# Nanobody variants against a Bacillales DUF4176 protein

The target, a DUF4176 domain-containing protein from Bacillales: MNEQFQSRSIDKGNDLLPIGTVLKIDGVEPFIMIYGRKQNQVDGDGKMWDYVGCPYPQGHLSTNTNLFFQHEDIAEVVFKGFETEGELAFRKELDRLLATKDV

The starting nanobody (VHH): EVQLVESGGGLVQPGGSLRLSCAASGRTSSINPMAWYRQAPGKGRELVAGITVVGLKKYADSVKGRFTISRDNAKNTLYLQMNSLRPEDTAVYYCVAAVGTPSVRSWYREDFYDYWGQGTLVTVSS

Here is the predicted structure of the unmutated complex.
């Protein structure tokens, strides 16, 4: 007789997650949806954030709905955003642009 | 200028409940995140819970499932419902508020918050 533990988590991996991904951040409510990637916070110290998100399902309504976070802050991916050839190509372009920050 | 006044502290037995309130007055229209911090005897101040003007919430691990933060923007009032209280919850509880946009790190930074109340004492003891 086996007792089955039902624990489900989507592996967030090491790659930047697509726009539209819905996720949990530990201790944060509600779920957060990614709507921006590789962003600087306005009036911040120039820090680059992996993500800017908004509450799900409210979405982005104003700067008051923003939450900035890093990939490491993600506790669980609830729904991975849609990945088309365009999304994958844009992800490569983001990597290229960030790799050429000098000159 | 914003003024924050806490109320609802007191003595309660372990397993009991308390509800804290924080009334905000003054120029409150620019306030975004509000939070509860606490300081136990002999310890530093720590985040308990925070909430933005749109209801995005952050809880410390030690209080998840037991405490509920809420906010009435029309009354400019912040609440903390504390259930299943334990002796280690004994502390002075501070209401705090900021005008800035939060990040997952800023909830924990005391210098992020522009306004601090005087605090209300909660004692959990038999």
């Amino acid at each position: 007789m086996n007792e089955q533990f039902q624990s489900r988590s989507i592996d967030k991996g090491n790659d930047l997650l697509p726009i539209g991904t819905v996720l949990k951040i530990d201790g944060v409510e509600p779920f957060i949806m990614i709507y921006g990637r590789k962003q600087n916070q306005v009036d911040g110290d120039g820090k680059m954030w992996d993500y800017v998100g908004c509450p799900y399902p409210q979405g982005h309504l104003s700067t008051n709905t923003n939450l900035f976070f890093q990939h490491e802050d993600i506790a669980e991916v609830v729904f991975k955003g849609f990945e088309t050839e365009g999304e994958l190509a844009f992800r490569k372009e983001l990597d290229r642009l960030l790799a050429t920050k000098d000159v | 200028e914003v003024q924050l006044v806490e109320s609802g502290g007191g003595l309660v037995q372990p397993g009991g409940s308390l509800r804290l309130s924080c009334a905000a007055s003054g120029r409150t229209s620019s306030i975004n995140p509000m939070a509860w911090y606490r300081q136990a005897p002999g310890k530093g101040r720590e985040l308990v819970a925070g909430i933005t003007v749109v209801g995005l919430k952050k809880y410390a691990d030690s209080v998840k499932g037991r405490f509920t933060i809420s906010r009435d923007n029309a009354k400019n009032t912040l609440y903390l419902q504390m259930n299943s209280l334990r002796p280690e919850d004994t502390a002075v509880y501070y209401c705090v508020a900021a005008v800035g946009t939060p990040s997952v790190r800023s909830w924990y930074r005391e210098d992020f918050y522009d306004y601090w109340g005087q605090g209300t004492l909660v004692t959990v003891s038999s």

Residues are numbered sequentially along each chain, without an antibody numbering scheme. Every structure and outcome here reflects a prediction model's picture of the interface, not a laboratory measurement.

The binder's CDR2 runs along the target's D26–P30 loop and reaches target I32, N64, T65 and L67. CDR3 lies against the target's L67–F69 strand, with target Q41, W49, E72 and D73 around it. Each candidate is made from, and compared with, the best design so far, called the parent. All changes are in the binder.

## The two contact loops

What happens with V54->I, P102->A and R105->N together? Predicted affinity decreases sharply. In the parent, V54 rests against target N64 and T65, P102 meets target L67, and R105 forms salt bridges with target E72 and D73. The candidate cannot be placed reliably on the target, so its contacts are unknown, and no single change can be blamed.

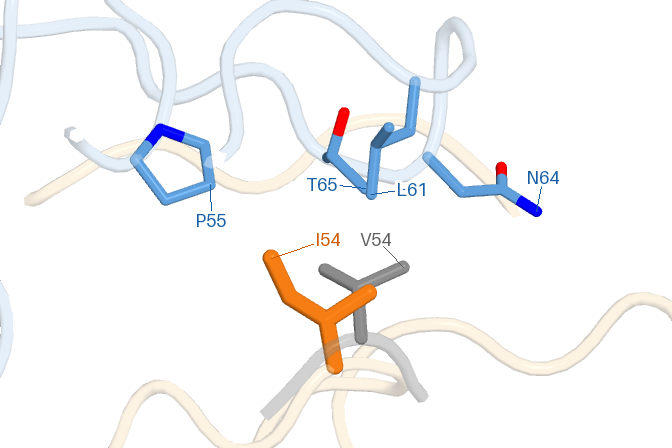
V54->I near target P55, N64 and T65, with the old side chain gray, the new one orange and target residues blue. In every panel, a dashed line is a polar contact in that particular model; some don't hold up in repeat predictions, and the text doesn't count them.

How does the combination Y59->H, V104->Y and R105->F fare? It ranks worse. The parent's Y59 lies against target E29, while V104 fits among target I25, F69 and D73. Tyrosine may be too large for that space, but the candidate's binding position is uncertain, and either other change could contribute.

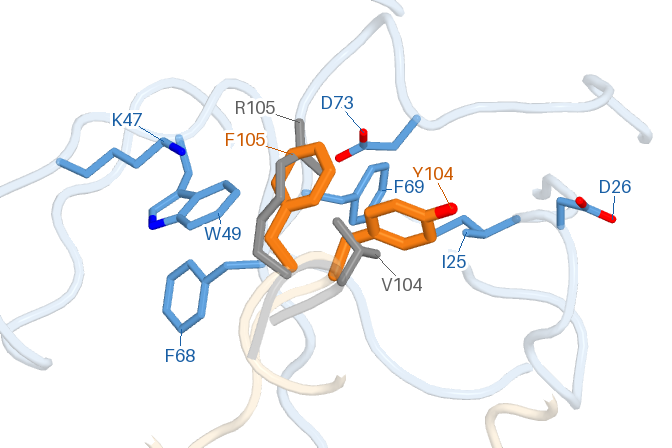
V104->Y and R105->F near target I25, W49, F69 and D73.

What does K57->H do alone? It is predicted to impair binding. K57 shares a backbone hydrogen bond with target E29, which histidine could in principle keep. No dependable model of the new complex emerges, so the contacts leave this loss unexplained.

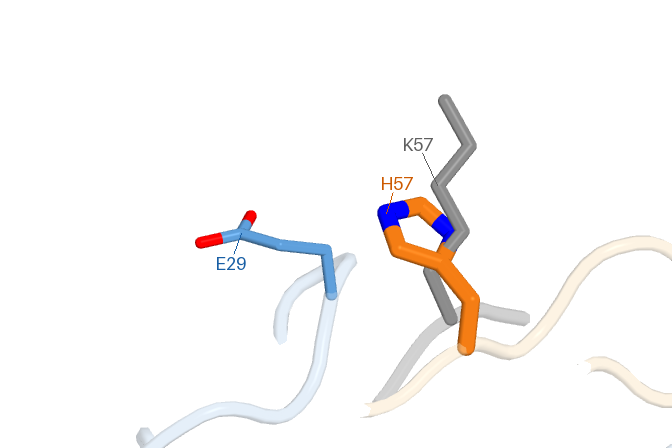
K57->H beside target E29.

What about L56->W with R105->K? This is a poorer predicted binder, with no well-defined placement. L56 sits among target V28, I32 and L67, where tryptophan's double ring could be crowded. Lysine keeps the charge at 105 but offers different hydrogen-bonding geometry, so either change may matter.

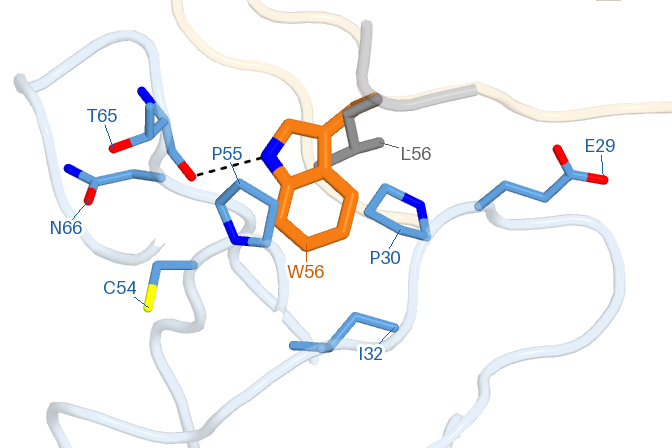
L56->W near target P30, I32 and P55.

How does L56->I compare with the parent? Predicted affinity increases, and this candidate becomes the parent. Leucine touches target V28, I32 and L67, whereas isoleucine touches target P55 and L67. The two are equal in size, but isoleucine branches closer to the backbone, a shape that may suit this hydrophobic patch.

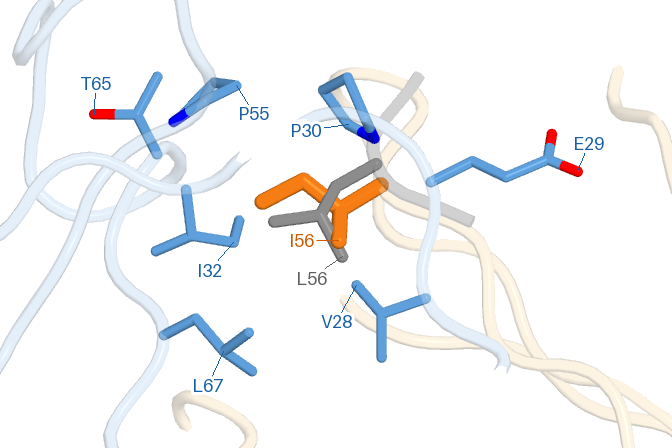
L56->I among target V28, I32, P55 and L67.

What follows from V54->Q, Y59->N and P102->W? The candidate ranks far worse. It replaces compact side chains lying against target N64, T65 and L67 with larger ones, and removes a proline that may hold the backbone in position for its hydrogen bond to target F68. These are only possible causes, since the new interface is too uncertain to read.

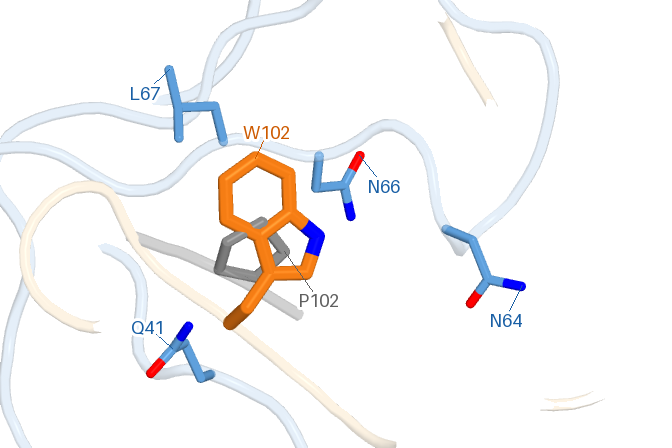
P102->W near target Q41, N66 and L67.

## CDR2 along the target's D26–P30 loop

What is the effect of K58->L with Y59->K? The pair is predicted to improve binding, and both changes carry forward. L58 gives up lysine's hydrogen bond to the backbone of target D26 but stays against target G27 and V28, a nonpolar surface that plausibly suits leucine. K59 keeps the backbone bond to target G27. Neither change can be credited alone.

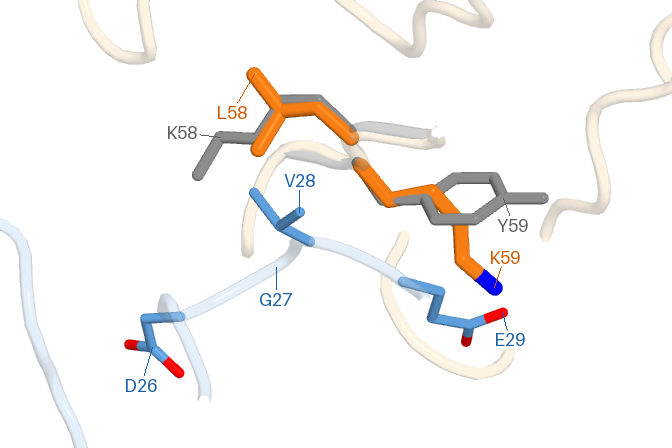
K58->L and Y59->K along target D26, G27, V28 and E29.

What if two side chains trade places, through I56->L and L58->I? Predicted affinity is about the same, and the parent stays. L56 returns to target V28 and I32 and leaves target P55, while I58 keeps only target V28. Binder N32 gains contact with target N64, but binder D61 and K64 lose their repulsion and attraction, respectively, with target D26. These shifts may offset one another.

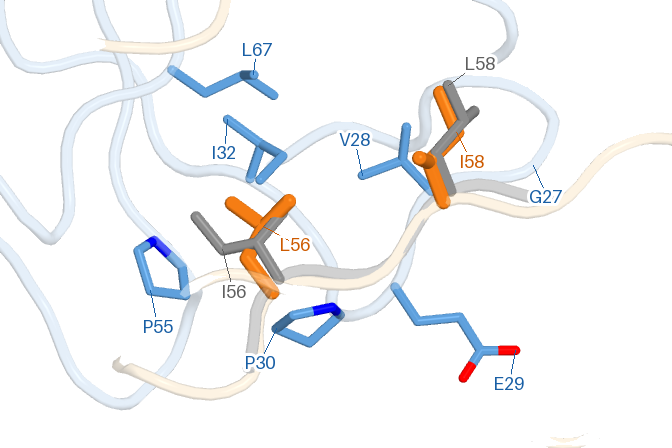
I56->L and L58->I near target G27, V28, I32, P55 and L67.

## CDR3 around target W49 and F68

Where do K59->G, T101->D and S103->V leave the design? It ranks worse. G59 keeps its backbone bond, but D101 loses threonine's hydrogen bond to target Q41 and its contact with target N66, and V103 no longer reaches target W49. The salt bridge from binder K64 to target D26 also disappears. The cost may be spread over both loops.

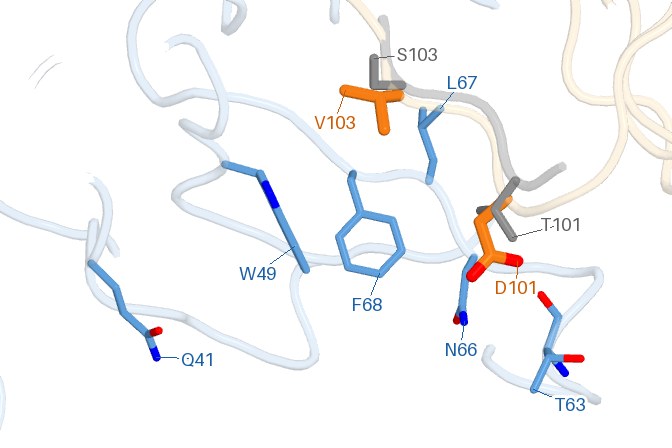
T101->D and S103->V near target Q41, W49, N66 and F68.

How do N32->D and S103->N affect the prediction? Predicted affinity decreases. Binder position 32, in CDR1, only grazes target N64 with either residue. N103 stays against target W49 and F68 and adds a hydrogen bond to target Q41, but binder P102 loses its contact with target L67 and its backbone bond to target F68. The new bond may come at the expense of the loop's fit.

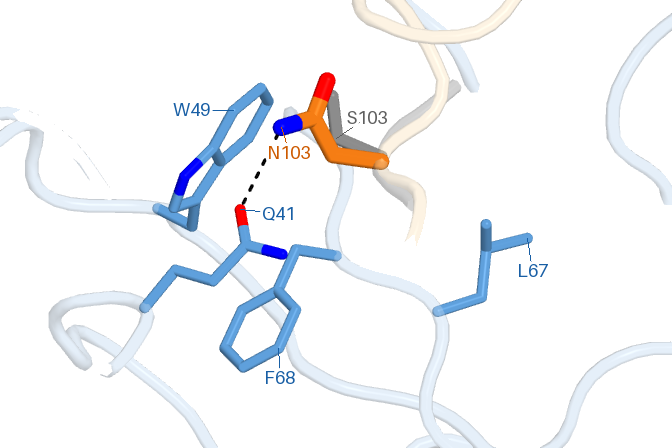
S103->N among target Q41, W49, L67 and F68.

What does S103->W do? The ranking is essentially unchanged, so the parent keeps serine. Like serine, tryptophan lies against target W49 and F68, while binder R105 loses contact with target Q70. There appears to be room for a large ring beside these aromatic residues, but no net benefit.

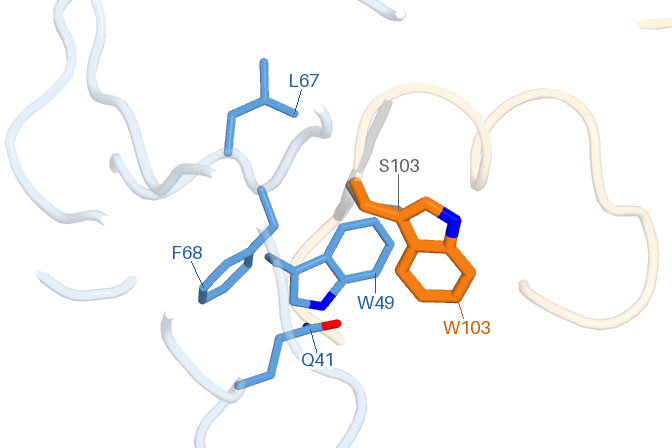
S103->W beside target W49 and F68.

What comes of K59->Y, R105->S and W107->F? The candidate is a better predicted binder and becomes the parent. Y59 keeps the backbone bond to target G27, F107 skims target L67 as tryptophan does, and binder I56 gains contact with target P30. S105 only brushes target W49, giving up arginine's salt bridges to target E72 and D73 but also its closeness to the positive target K47. Relief of that repulsion might help, although the three changes are not separated.

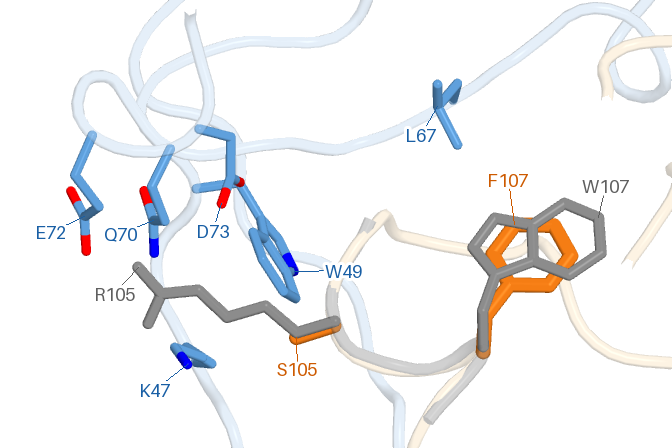
R105->S and W107->F near target K47, W49, L67, E72 and D73.

How does this parent respond to S103->L? Predicted affinity decreases greatly. Leucine keeps target W49 and F68 and adds target F69, while binder Y59 gains target E29. The contacts do not explain the loss, and size alone is an unlikely cause, given that the previous parent tolerates tryptophan.

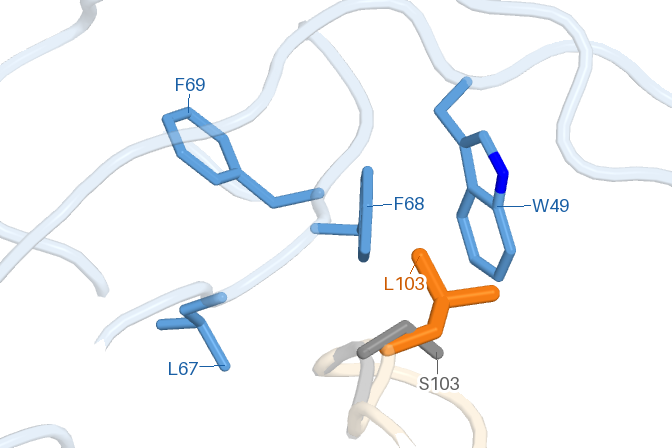
S103->L near target W49, F68 and F69.

And S103->N on its own? It ranks far worse. Asparagine again adds a hydrogen bond to target Q41, and binder P102 again loses its hold on target L67 and F68. With the change isolated, a reasonable inference is that asparagine draws the neighboring backbone away from the target strand.

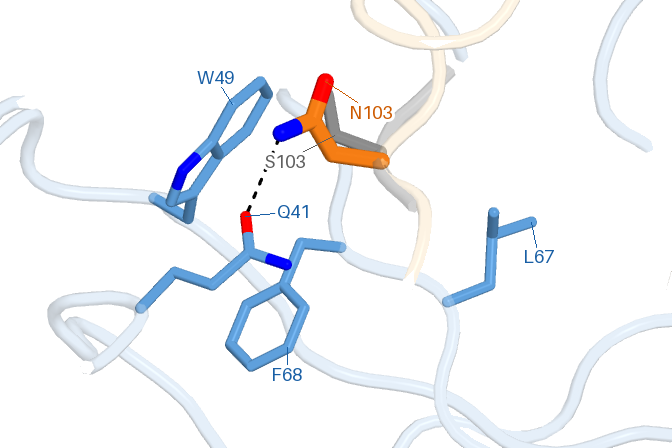
S103->N beside target Q41, W49, L67 and F68.

What happens when P102->M accompanies S103->F? The pair is predicted to impair binding severely. F103 adds target Q41 to serine's contacts, and M102 keeps the backbone bond to target F68 but leaves target L67. Binder T101 also loses target Q41 and N66. Removing proline's rigid ring may reshape the loop, though phenylalanine could share the responsibility.

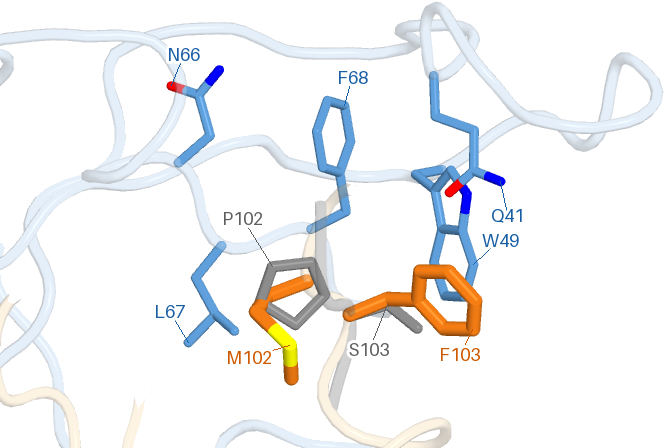
P102->M and S103->F near target Q41, W49, N66, L67 and F68.

## Binder position 58 against target G27 and V28

How does L58->W rank? It ranks worse than the parent. Leucine sits closely against target G27 and V28, whereas tryptophan hardly meets them. Binder I56 loses target P30, although binder F107 gains target L67. The broad, rigid ring seems to fit the target loop less well.

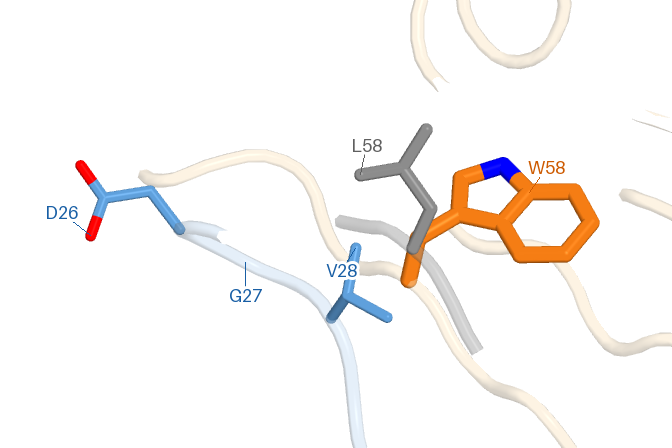
L58->W beside target D26, G27 and V28.

What do L58->R, V99->L and S105->R give? They give a much poorer predicted binder. R58 trades contact with target G27 and V28 for a hydrogen bond to the backbone of target D26, and binder I56 loses target P30. Position 99 has no consistent target contact before or after. R105 regains the salt bridges to target E72 and D73, which do not rescue the combination. Lost CDR2 packing is one plausible cause.

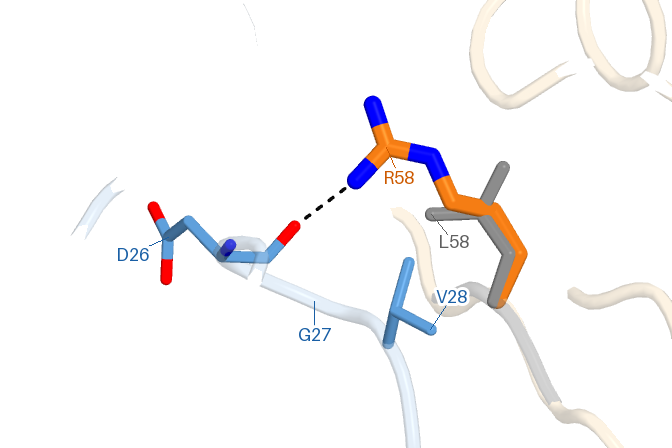
L58->R beside target D26, G27 and V28.

## The whole interface

The best design overall carries L56->I, K58->L, R105->S and W107->F. It ranks far better than the start, and its interface is predicted with confidence.

Its sequence: EVQLVESGGGLVQPGGSLRLSCAASGRTSSINPMAWYRQAPGKGRELVAGITVVGIKLYADSVKGRFTISRDNAKNTLYLQMNSLRPEDTAVYYCVAAVGTPSVSSFYREDFYDYWGQGTLVTVSS

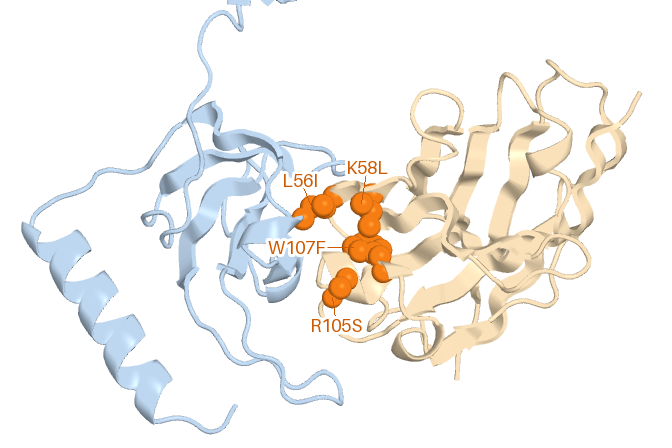
The whole complex, with the target pale blue, the binder pale orange and side chains that differ from the start as orange spheres.

The predictions favor a binder that pairs its backbone with two stretches of the target. Binder K57 and Y59 bond to target E29 and G27, respectively, while binder P102 and V104 both bond to target F68. Binder T101 adds a hydrogen bond to target Q41, and framework K64 a salt bridge to target D26.

In CDR2, they favor medium-sized aliphatic side chains: isoleucine at 56 against target P30, I32, P55 and L67, and leucine at 58 against target G27 and V28. Binder V53 and V54 cover target N64. Lysine ranks above histidine at 57, while 59 keeps its backbone bond with several different residues.

In CDR3, they favor keeping the compact run of T101, P102, S103 and V104, although only 103 is varied alone. Serine suffices there, tryptophan brings no gain, and leucine and asparagine are costly. Salt bridges from 105 appear dispensable. The predictions argue against tryptophan at 58 and possibly at 56, and against gaining a hydrogen bond at the price of existing packing or backbone pairing.